Side-chain changes in a nanobody designed against a Shewanella nuclease

The target is a nuclease from Shewanella, possibly a single domain of the full protein. The site is a mostly helical surface with adjoining strand and loop residues, where hydrophobic patches lie among acidic and basic side chains. Nothing here has been tested at the bench, and all structures and binding effects are computed predictions.

Target sequence: MSDAVWYLYMIRCRQGQLYTGITTDIARRFKEHQTGGAKAAKYLKGKGPLKLCYQEQVGNHSAALKREIVVKKLNKNAKLALIQSDAS

Starting nanobody sequence: QLQLVESGGGLVQAGGSMRLSCAASGTLPIDTMGWHRQAPGKQRELVARINDFSILYDDSVKGRFTISRDNTKNTVYLQMNSLKVEDTAVYYCAALAIILLPGHNLKLYWGQGTQVTVSS

The two are predicted to dock like this:
């Protein structure tokens, strides 16, 4: 069975839009989004500069998918509150 | 409404241990609970947080502090071991509570704070 560790992350776009994703490697995935090529999420293209504003180590892929569903259901104010709780 | 009640602070010798508790009361569901601290002349900083999916520690406390919750998820604990003088601060309980239903909004609630003083 896979032992990869999955993370949930959020990216803030120039105009304040928030993008939520999961990955096994936040640094690689964020760089792919910044580059804007074929591997970047379509939603993020042209919306730079991008800022990684939240990360959460979750665990296995199933748990990360469940957390992603929870976070994507949050409205924008709730996502901002989640980000702010880590920053103090 | 959500209220957070901290307990367990006080004076301890360096190298010692202390356990903080925070009980949440009220009707709001809680997504995340945690601890922040503020030393004199410094900004409040995250110490640790816990939700259903993950635990996060500040690097300065990893290996020394442990955050946990009871089965009801309404009480959070911070076990602090190998305490250092630089751990001296007011420790605040924090909770992210869900305040809109069926929509999901979050609000951050704070406790009053409890003083932890580590003497050499």
């Amino acid at each position: 069975m896979s032992d990869a560790v999955w993370y949930l992350y959020m990216i803030r776009c120039r105009q304040g839009q928030l993008y939520t994703g999961i990955t096994t490697d936040i640094a690689r995935r964020f760089k792919e989004h910044q580059t804007g090529g074929a591997k970047a999420a379509k939603y993020l293209k042209g919306k730079g500069p991008l800022k990684l504003c939240y990360q959460e180590q979750v665990g296995n892929h199933s748990a990360a998918l469940k957390r992603e569903i929870v976070v994507k259901k949050l409205n924008k104010n709730a996502k901002l509150a989640l980000i702010q709780s880590d920053a103090s | 409404q959500l209220q957070l009640v901290e307990s367990g602070g006080g004076l301890v010798q360096a190298g010692g241990s202390m356990r903080l508790s925070c009980a949440a009361s009220g009707t709001l569901p809680i997504d995340t609970m945690g601890w922040h601290r503020q030393a004199p002349g410094k900004q409040r900083e995250l110490v640790a947080r816990i939700n259903d999916f993950s635990i996060l520690y500040d690097d300065s406390v990893k290996g020394r502090f442990t955050i946990s919750r009871d089965n009801t998820k309404n009480t959070v604990y911070l076990q602090m071991n190998s305490l250092k003088v630089e751990d001296t601060a007011v420790y605040y309980c924090a909770a992210l509570a869900i305040i809109l239903l069926p929509g999901h909004n979050l609000k951050l609630y704070w406790g009053q704070g409890t003083q932890v003083t580590v003497s050499s």

Residues are numbered sequentially along each chain, without an antibody numbering scheme. In the starting complex, the nanobody's CDR1 pairs Asp31 with target Arg67. CDR2 meets target Tyr54, Glu56, Val58, Lys66, Arg67 and Asp86, while CDR3 lies along the target from Leu74 to Ser85. Each mutant makes one change to the parent, meaning the best design so far, and is compared with it.

R49N is predicted to impair binding to the target. In the parent, Arg49 of CDR2 hydrogen-bonds to target Tyr54 and forms a salt bridge with target Asp86. The mutant cannot be placed reliably, but a short, neutral asparagine presumably lacks both the reach and the charge to pair with that aspartate.

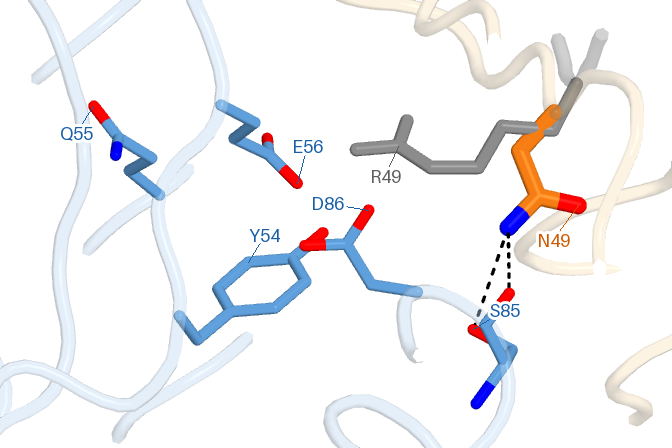
R49N is shown near target Tyr54, Ser85 and Asp86, with the old side chain gray, the new one orange and target residues blue. These views use one predicted model apiece and draw its polar contacts as dashes; only those that persist from model to model count as bonds in the text.

Predicted binding by the N51E mutant trails that of the parent. Asn51, also in CDR2, hydrogen-bonds to target Glu56. No dependable structure emerges for the mutant, but glutamate is longer, cannot donate that bond, and would probably set one negative charge against another.

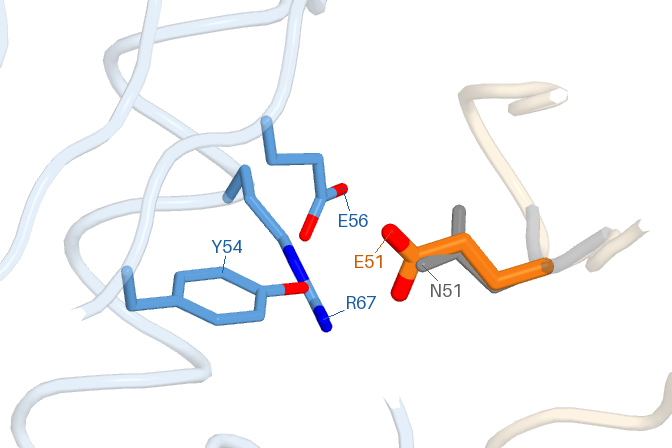
N51E is laid onto the parent's pose beside target Tyr54, Glu56 and Arg67.

Carrying F53W, the modelled complex appears less stable than the parent's. The ring of CDR2 Phe53 rests against target Val58, Lys66 and Arg67, the last two offering long hydrocarbon stems despite their charged tips. The mutant's position is uncertain, though the larger indole may simply not fit this surface.

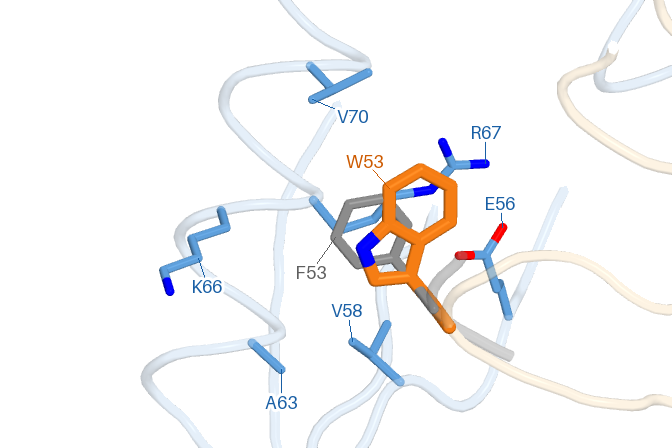
F53W is shown with target Val58, Ala63, Lys66 and Arg67.

Set against the parent, the R49L mutant is expected to bind more weakly. Leucine can reproduce neither the arginine's hydrogen bond to target Tyr54 nor its salt bridge to target Asp86, and no convincing complex is obtained. A hydrocarbon side chain seems a poor partner for this polar patch.

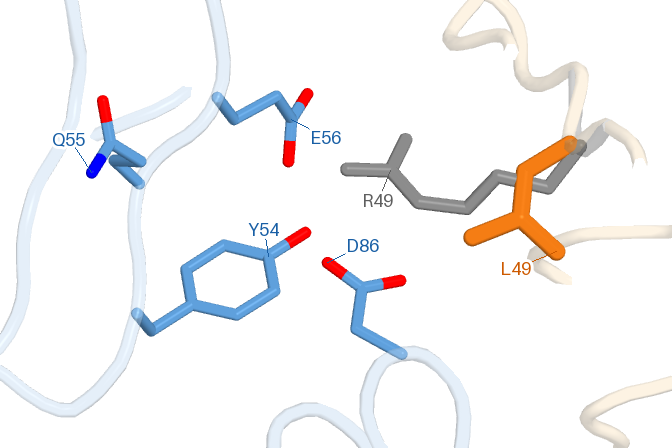
R49L is laid onto the parent's pose near target Tyr54 and Asp86.

The L106F mutant's computed affinity is lower than the parent's. Leu106 of CDR3 nestles against target Leu74 and Ala78. The mutant's contacts are unresolved, but since phenylalanine is also hydrophobic, the likely difficulty is fitting a broad, rigid ring where a branched chain sat.

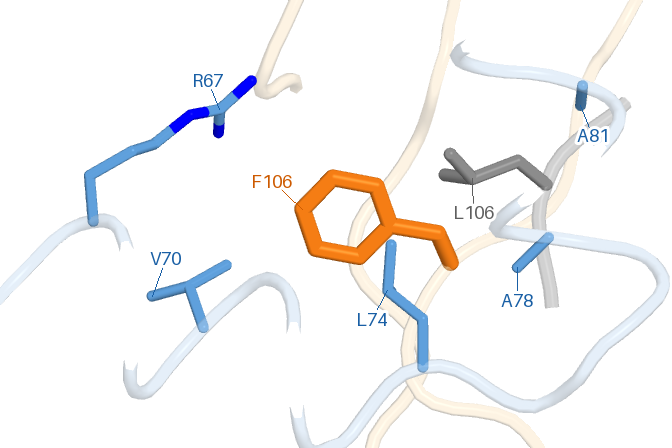
L106F is shown with target Val70, Leu74, Ala78 and Ala81.

L100T probably makes no difference to binding, according to the prediction, and is not carried forward. Neither leucine nor threonine at this CDR3 position keeps in steady touch with the target, which is consistent with a neutral result.

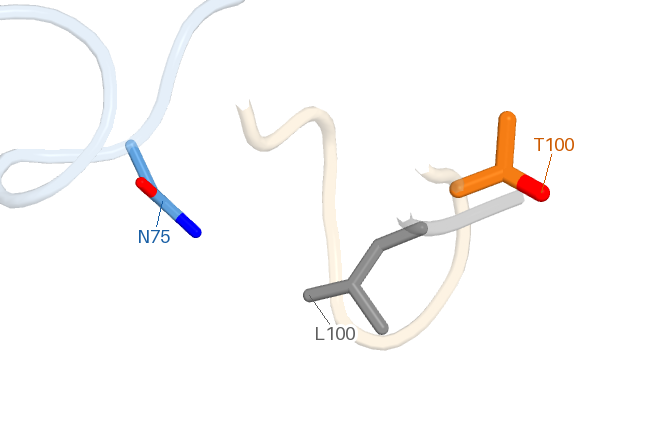
L100T is shown with target Asn75.

Modelled binding by the F53Y mutant falls short of the parent's. Tyrosine adds only a hydroxyl to the ring that lies on target Val58, Lys66 and Arg67, yet the mutant has no well-defined placement. Together with F53W, this suggests a spot with little tolerance for extra size or polarity.

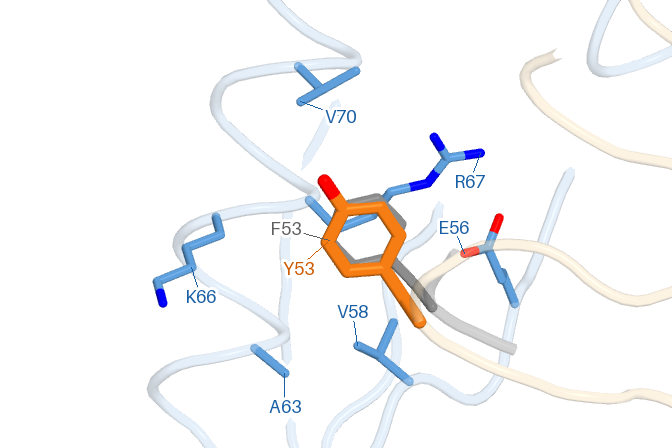
F53Y is shown with target Val58, Lys66, Arg67 and Val70.

With I98Y, the complex is predicted to be more stable, and this mutant becomes the parent. Ile98 of CDR3 makes no lasting contact, whereas tyrosine just grazes target Arg67 and Val70. CDR2 also shifts: Ser54 leaves target Glu56 to lie against target Gln57 and hydrogen-bond to its backbone, and Phe53 loses touch with target Lys66. The longer aromatic side chain may cover a little more of the helix, but so light a contact does not fully explain the gain.

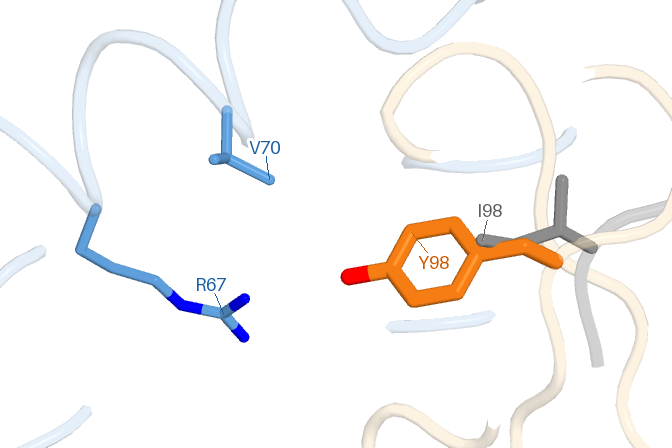
I98Y is shown with target Arg67 and Val70.

Relative to this new parent, the N105Y mutant is predicted to bind more weakly. Asn105 of CDR3 only brushes target Leu74, Asn75 and Ala78, and the mutant cannot be positioned with confidence. A bulky ring may crowd the loop where it passes the target, although these faint contacts leave the cause open.

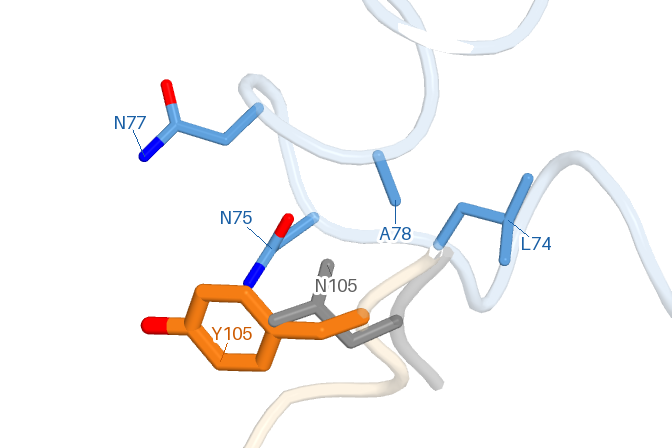
N105Y is shown with target Leu74, Asn75, Asn77 and Ala78.

The R49Q mutant's predicted affinity is far lower than the parent's. Nanobody Arg49 still forms its salt bridge with target Asp86 in this parent, while the mutant yields no trustworthy arrangement. Glutamine reaches farther than asparagine but is equally neutral, which points to the missing charge as the shared problem.

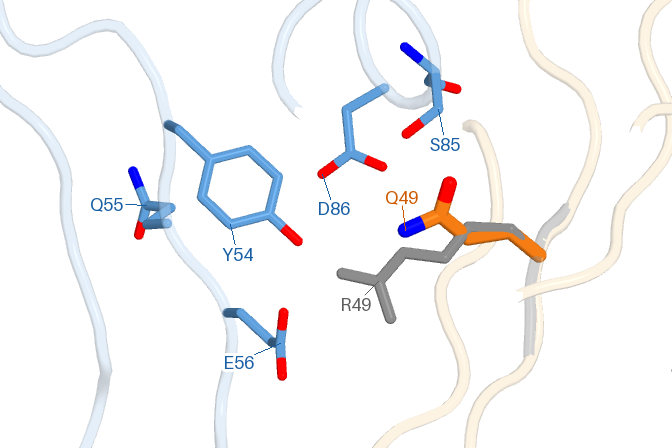
R49Q is laid onto the parent's pose near target Tyr54, Ser85 and Asp86.

L56K is a probable improvement in computed binding, and it joins I98Y in the parent. Leu56 of CDR2 hardly reaches target Asp86, whereas lysine lies against it and forms a salt bridge. Nanobody Phe53 also regains target Lys66, and nanobody Ser54 gives up target Gln57 to hydrogen-bond with target Glu56 again. The gain plausibly comes from replacing a hydrocarbon beside the carboxylate with a positive partner that complements nanobody Arg49.

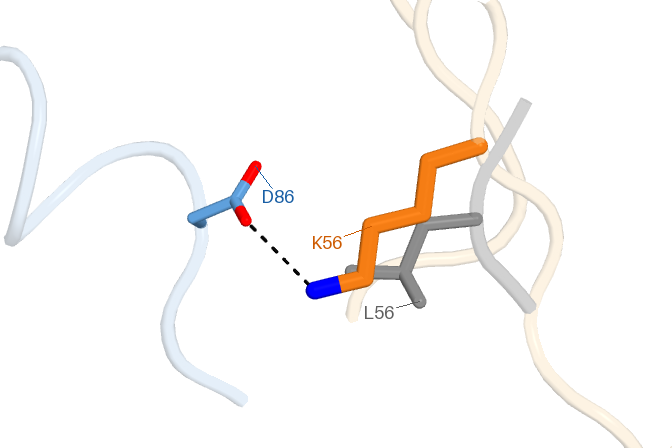
L56K is shown with target Asp86.

Predicted binding by the R49Y mutant lags far behind the parent's. The change removes the arginine's salt bridge to target Asp86, and the resulting complex is poorly defined. A large ring with a hydroxyl is apparently no substitute for the charge, even with nanobody Lys56 now available to the same aspartate.

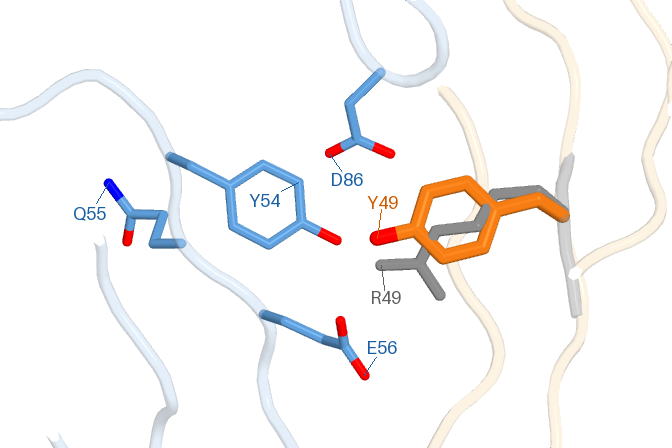
R49Y is laid onto the parent's pose near target Tyr54, Glu56 and Asp86.

Carrying R49K, the modelled complex appears about as stable as the parent's, so the parent keeps its arginine. Lysine preserves the salt bridge to target Asp86 and adds hydrogen bonds to target Tyr54 and Ser85, with no evident net benefit. Since asparagine, leucine, glutamine and tyrosine all fare worse, the requirement seems to be a positive charge on a long, flexible chain.

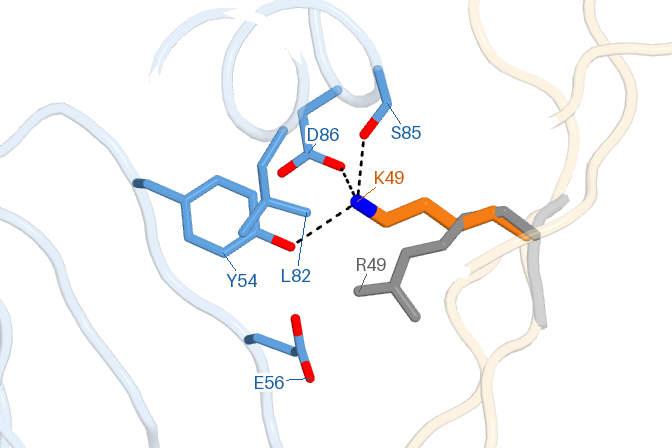
R49K is shown with target Tyr54, Ser85 and Asp86.

Compared with the parent, the L106E mutant is expected to bind far more weakly. The leucine covers target Leu74 and Ala78, and the mutant finds no reliable placement. Burying a carboxylate there would probably strip it of water without supplying a partner. Taken with L106F, this suggests that the patch selects for both nonpolar character and shape.

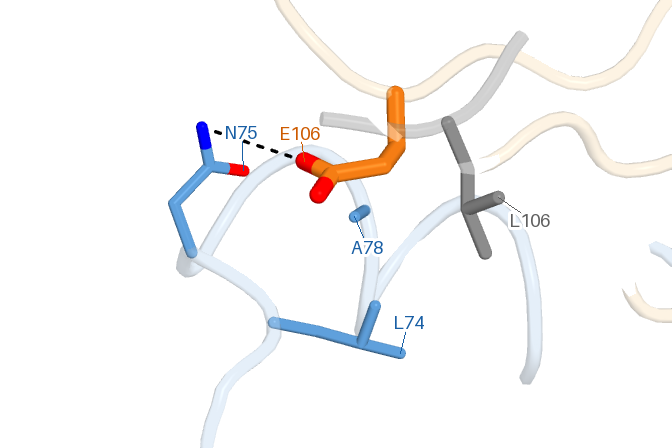
L106E is shown with target Leu74, Asn75 and Ala78.

The S54N mutant's modelled affinity is lower than the parent's. Ser54 of CDR2 sits against target Glu56 and hydrogen-bonds to it, whereas asparagine rests on target Gln57 and bonds to its backbone. Nanobody Phe53 also loses target Lys66. The larger side chain may displace the loop, but a similar rearrangement accompanies the favorable I98Y, so these contacts alone do not account for the loss.

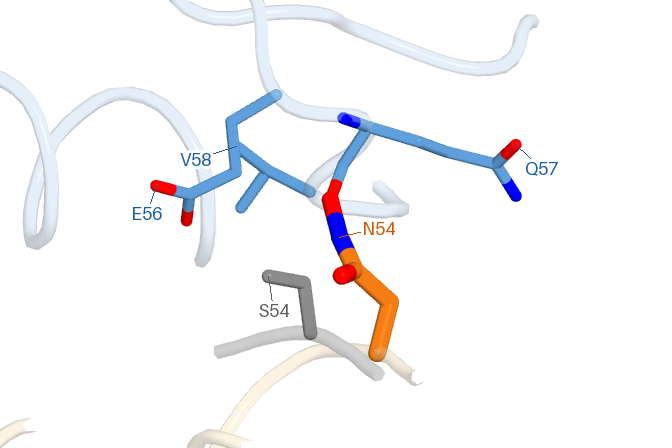
S54N is shown with target Glu56, Gln57 and Val58.

N51W is a likely impairment, by the computed result. Tryptophan leans on target Glu56 without making the asparagine's hydrogen bond. Nanobody Ser54 switches its hydrogen bond from that glutamate to the backbone of target Gln57, and nanobody Phe53 comes away from target Lys66 and Arg67. Nanobody Arg49 gains packing and a hydrogen bond with target Tyr54, but this seems not to repay the disturbance that the bulky indole brings to CDR2.

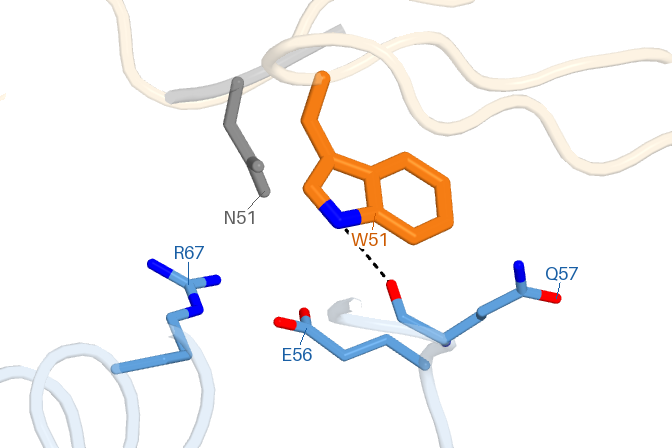
N51W is shown with target Glu56, Gln57 and Arg67.

Predicted binding by the N51K mutant trails the parent's. In place of the asparagine's hydrogen bond, lysine lies along target Glu56, forms a salt bridge with it and hydrogen-bonds to target Tyr54. Nanobody Lys56 also gains a hydrogen bond to the backbone of target Asp86. However, the new charge sits close to the like charge of target Arg67, nanobody Phe53 loses target Lys66 and Arg67, and nanobody Ser54 loses its bond to target Glu56. Acidic, aromatic and basic replacements all do worse, suggesting that this position suits a compact, neutral hydrogen-bond donor.

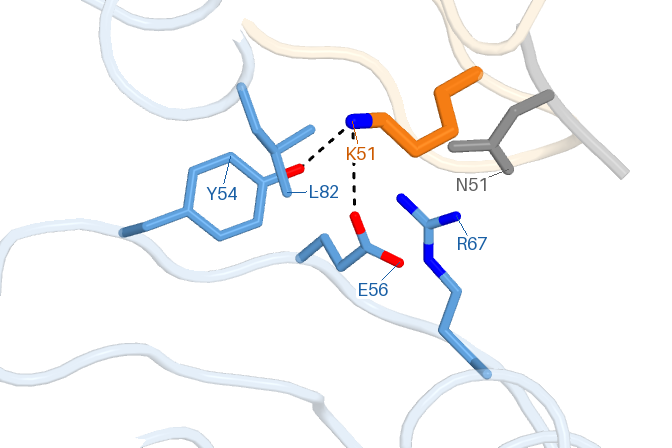
N51K is shown with target Tyr54, Glu56 and Arg67.

With L100D, the computed complex appears more stable than the parent's, and the change is kept. Neither leucine nor aspartate makes a persistent contact, and the only other difference is that nanobody His104 no longer rests on target Leu74. The contacts therefore do not explain the gain. Because threonine here is neutral, albeit in an earlier parent, aspartate's charge or its effect on loop shape may matter more than the removal of leucine.

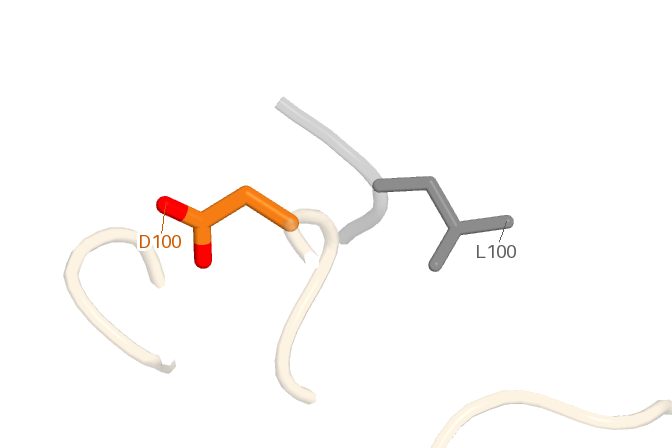
L100D is shown alone, with no target residue close enough to be drawn.

The best design of the series carries I98Y, L56K and L100D, and is predicted to bind far better than the starting nanobody, with a confidently modelled interface.

Final nanobody sequence: QLQLVESGGGLVQAGGSMRLSCAASGTLPIDTMGWHRQAPGKQRELVARINDFSIKYDDSVKGRFTISRDNTKNTVYLQMNSLKVEDTAVYYCAALAYIDLPGHNLKLYWGQGTQVTVSS

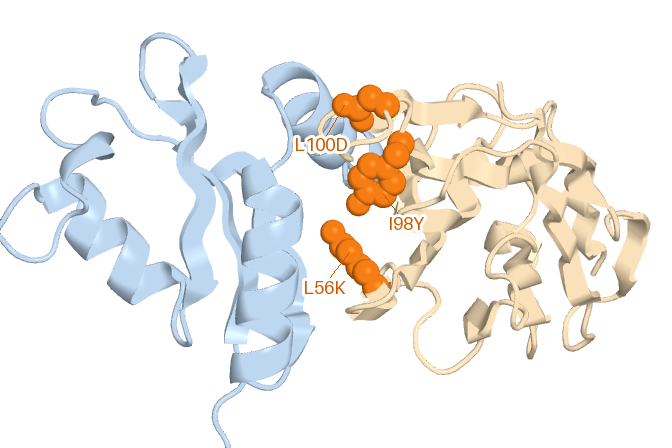
The whole final complex is shown with the target pale blue, the nanobody pale orange, and the side chains from L56K, I98Y and L100D as orange spheres.

The predictions favor a binder that meets target Asp86 with positive charge, from arginine or lysine at nanobody position 49 and lysine at position 56. At target Glu56 they prefer the small, neutral hydrogen-bonding side chains of nanobody Asn51 and Ser54. The hydrophobic patches call for closely fitting partners: nanobody Phe53 on target Val58, Lys66 and Arg67, and nanobody Leu106 on target Leu74 and Ala78. In CDR3, Tyr98 and Asp100 are also favored, for less certain reasons.

Other contacts in the final model are not probed by any mutant. They include the salt bridge from nanobody Asp31 to target Arg67, the backbone hydrogen bond between nanobody His104 and target Asn75, and the contacts of nanobody His36, Leu46, Leu96 and Leu108 along the target's last helix.

The predictions argue against neutralizing nanobody position 49, enlarging positions 51, 53, 54 or 105, and placing an aromatic ring or an acid at position 106. They favor an added salt bridge where the neighboring packing survives, as with L56K, but not where it comes with crowding and a nearby like charge, as seems to happen with N51K.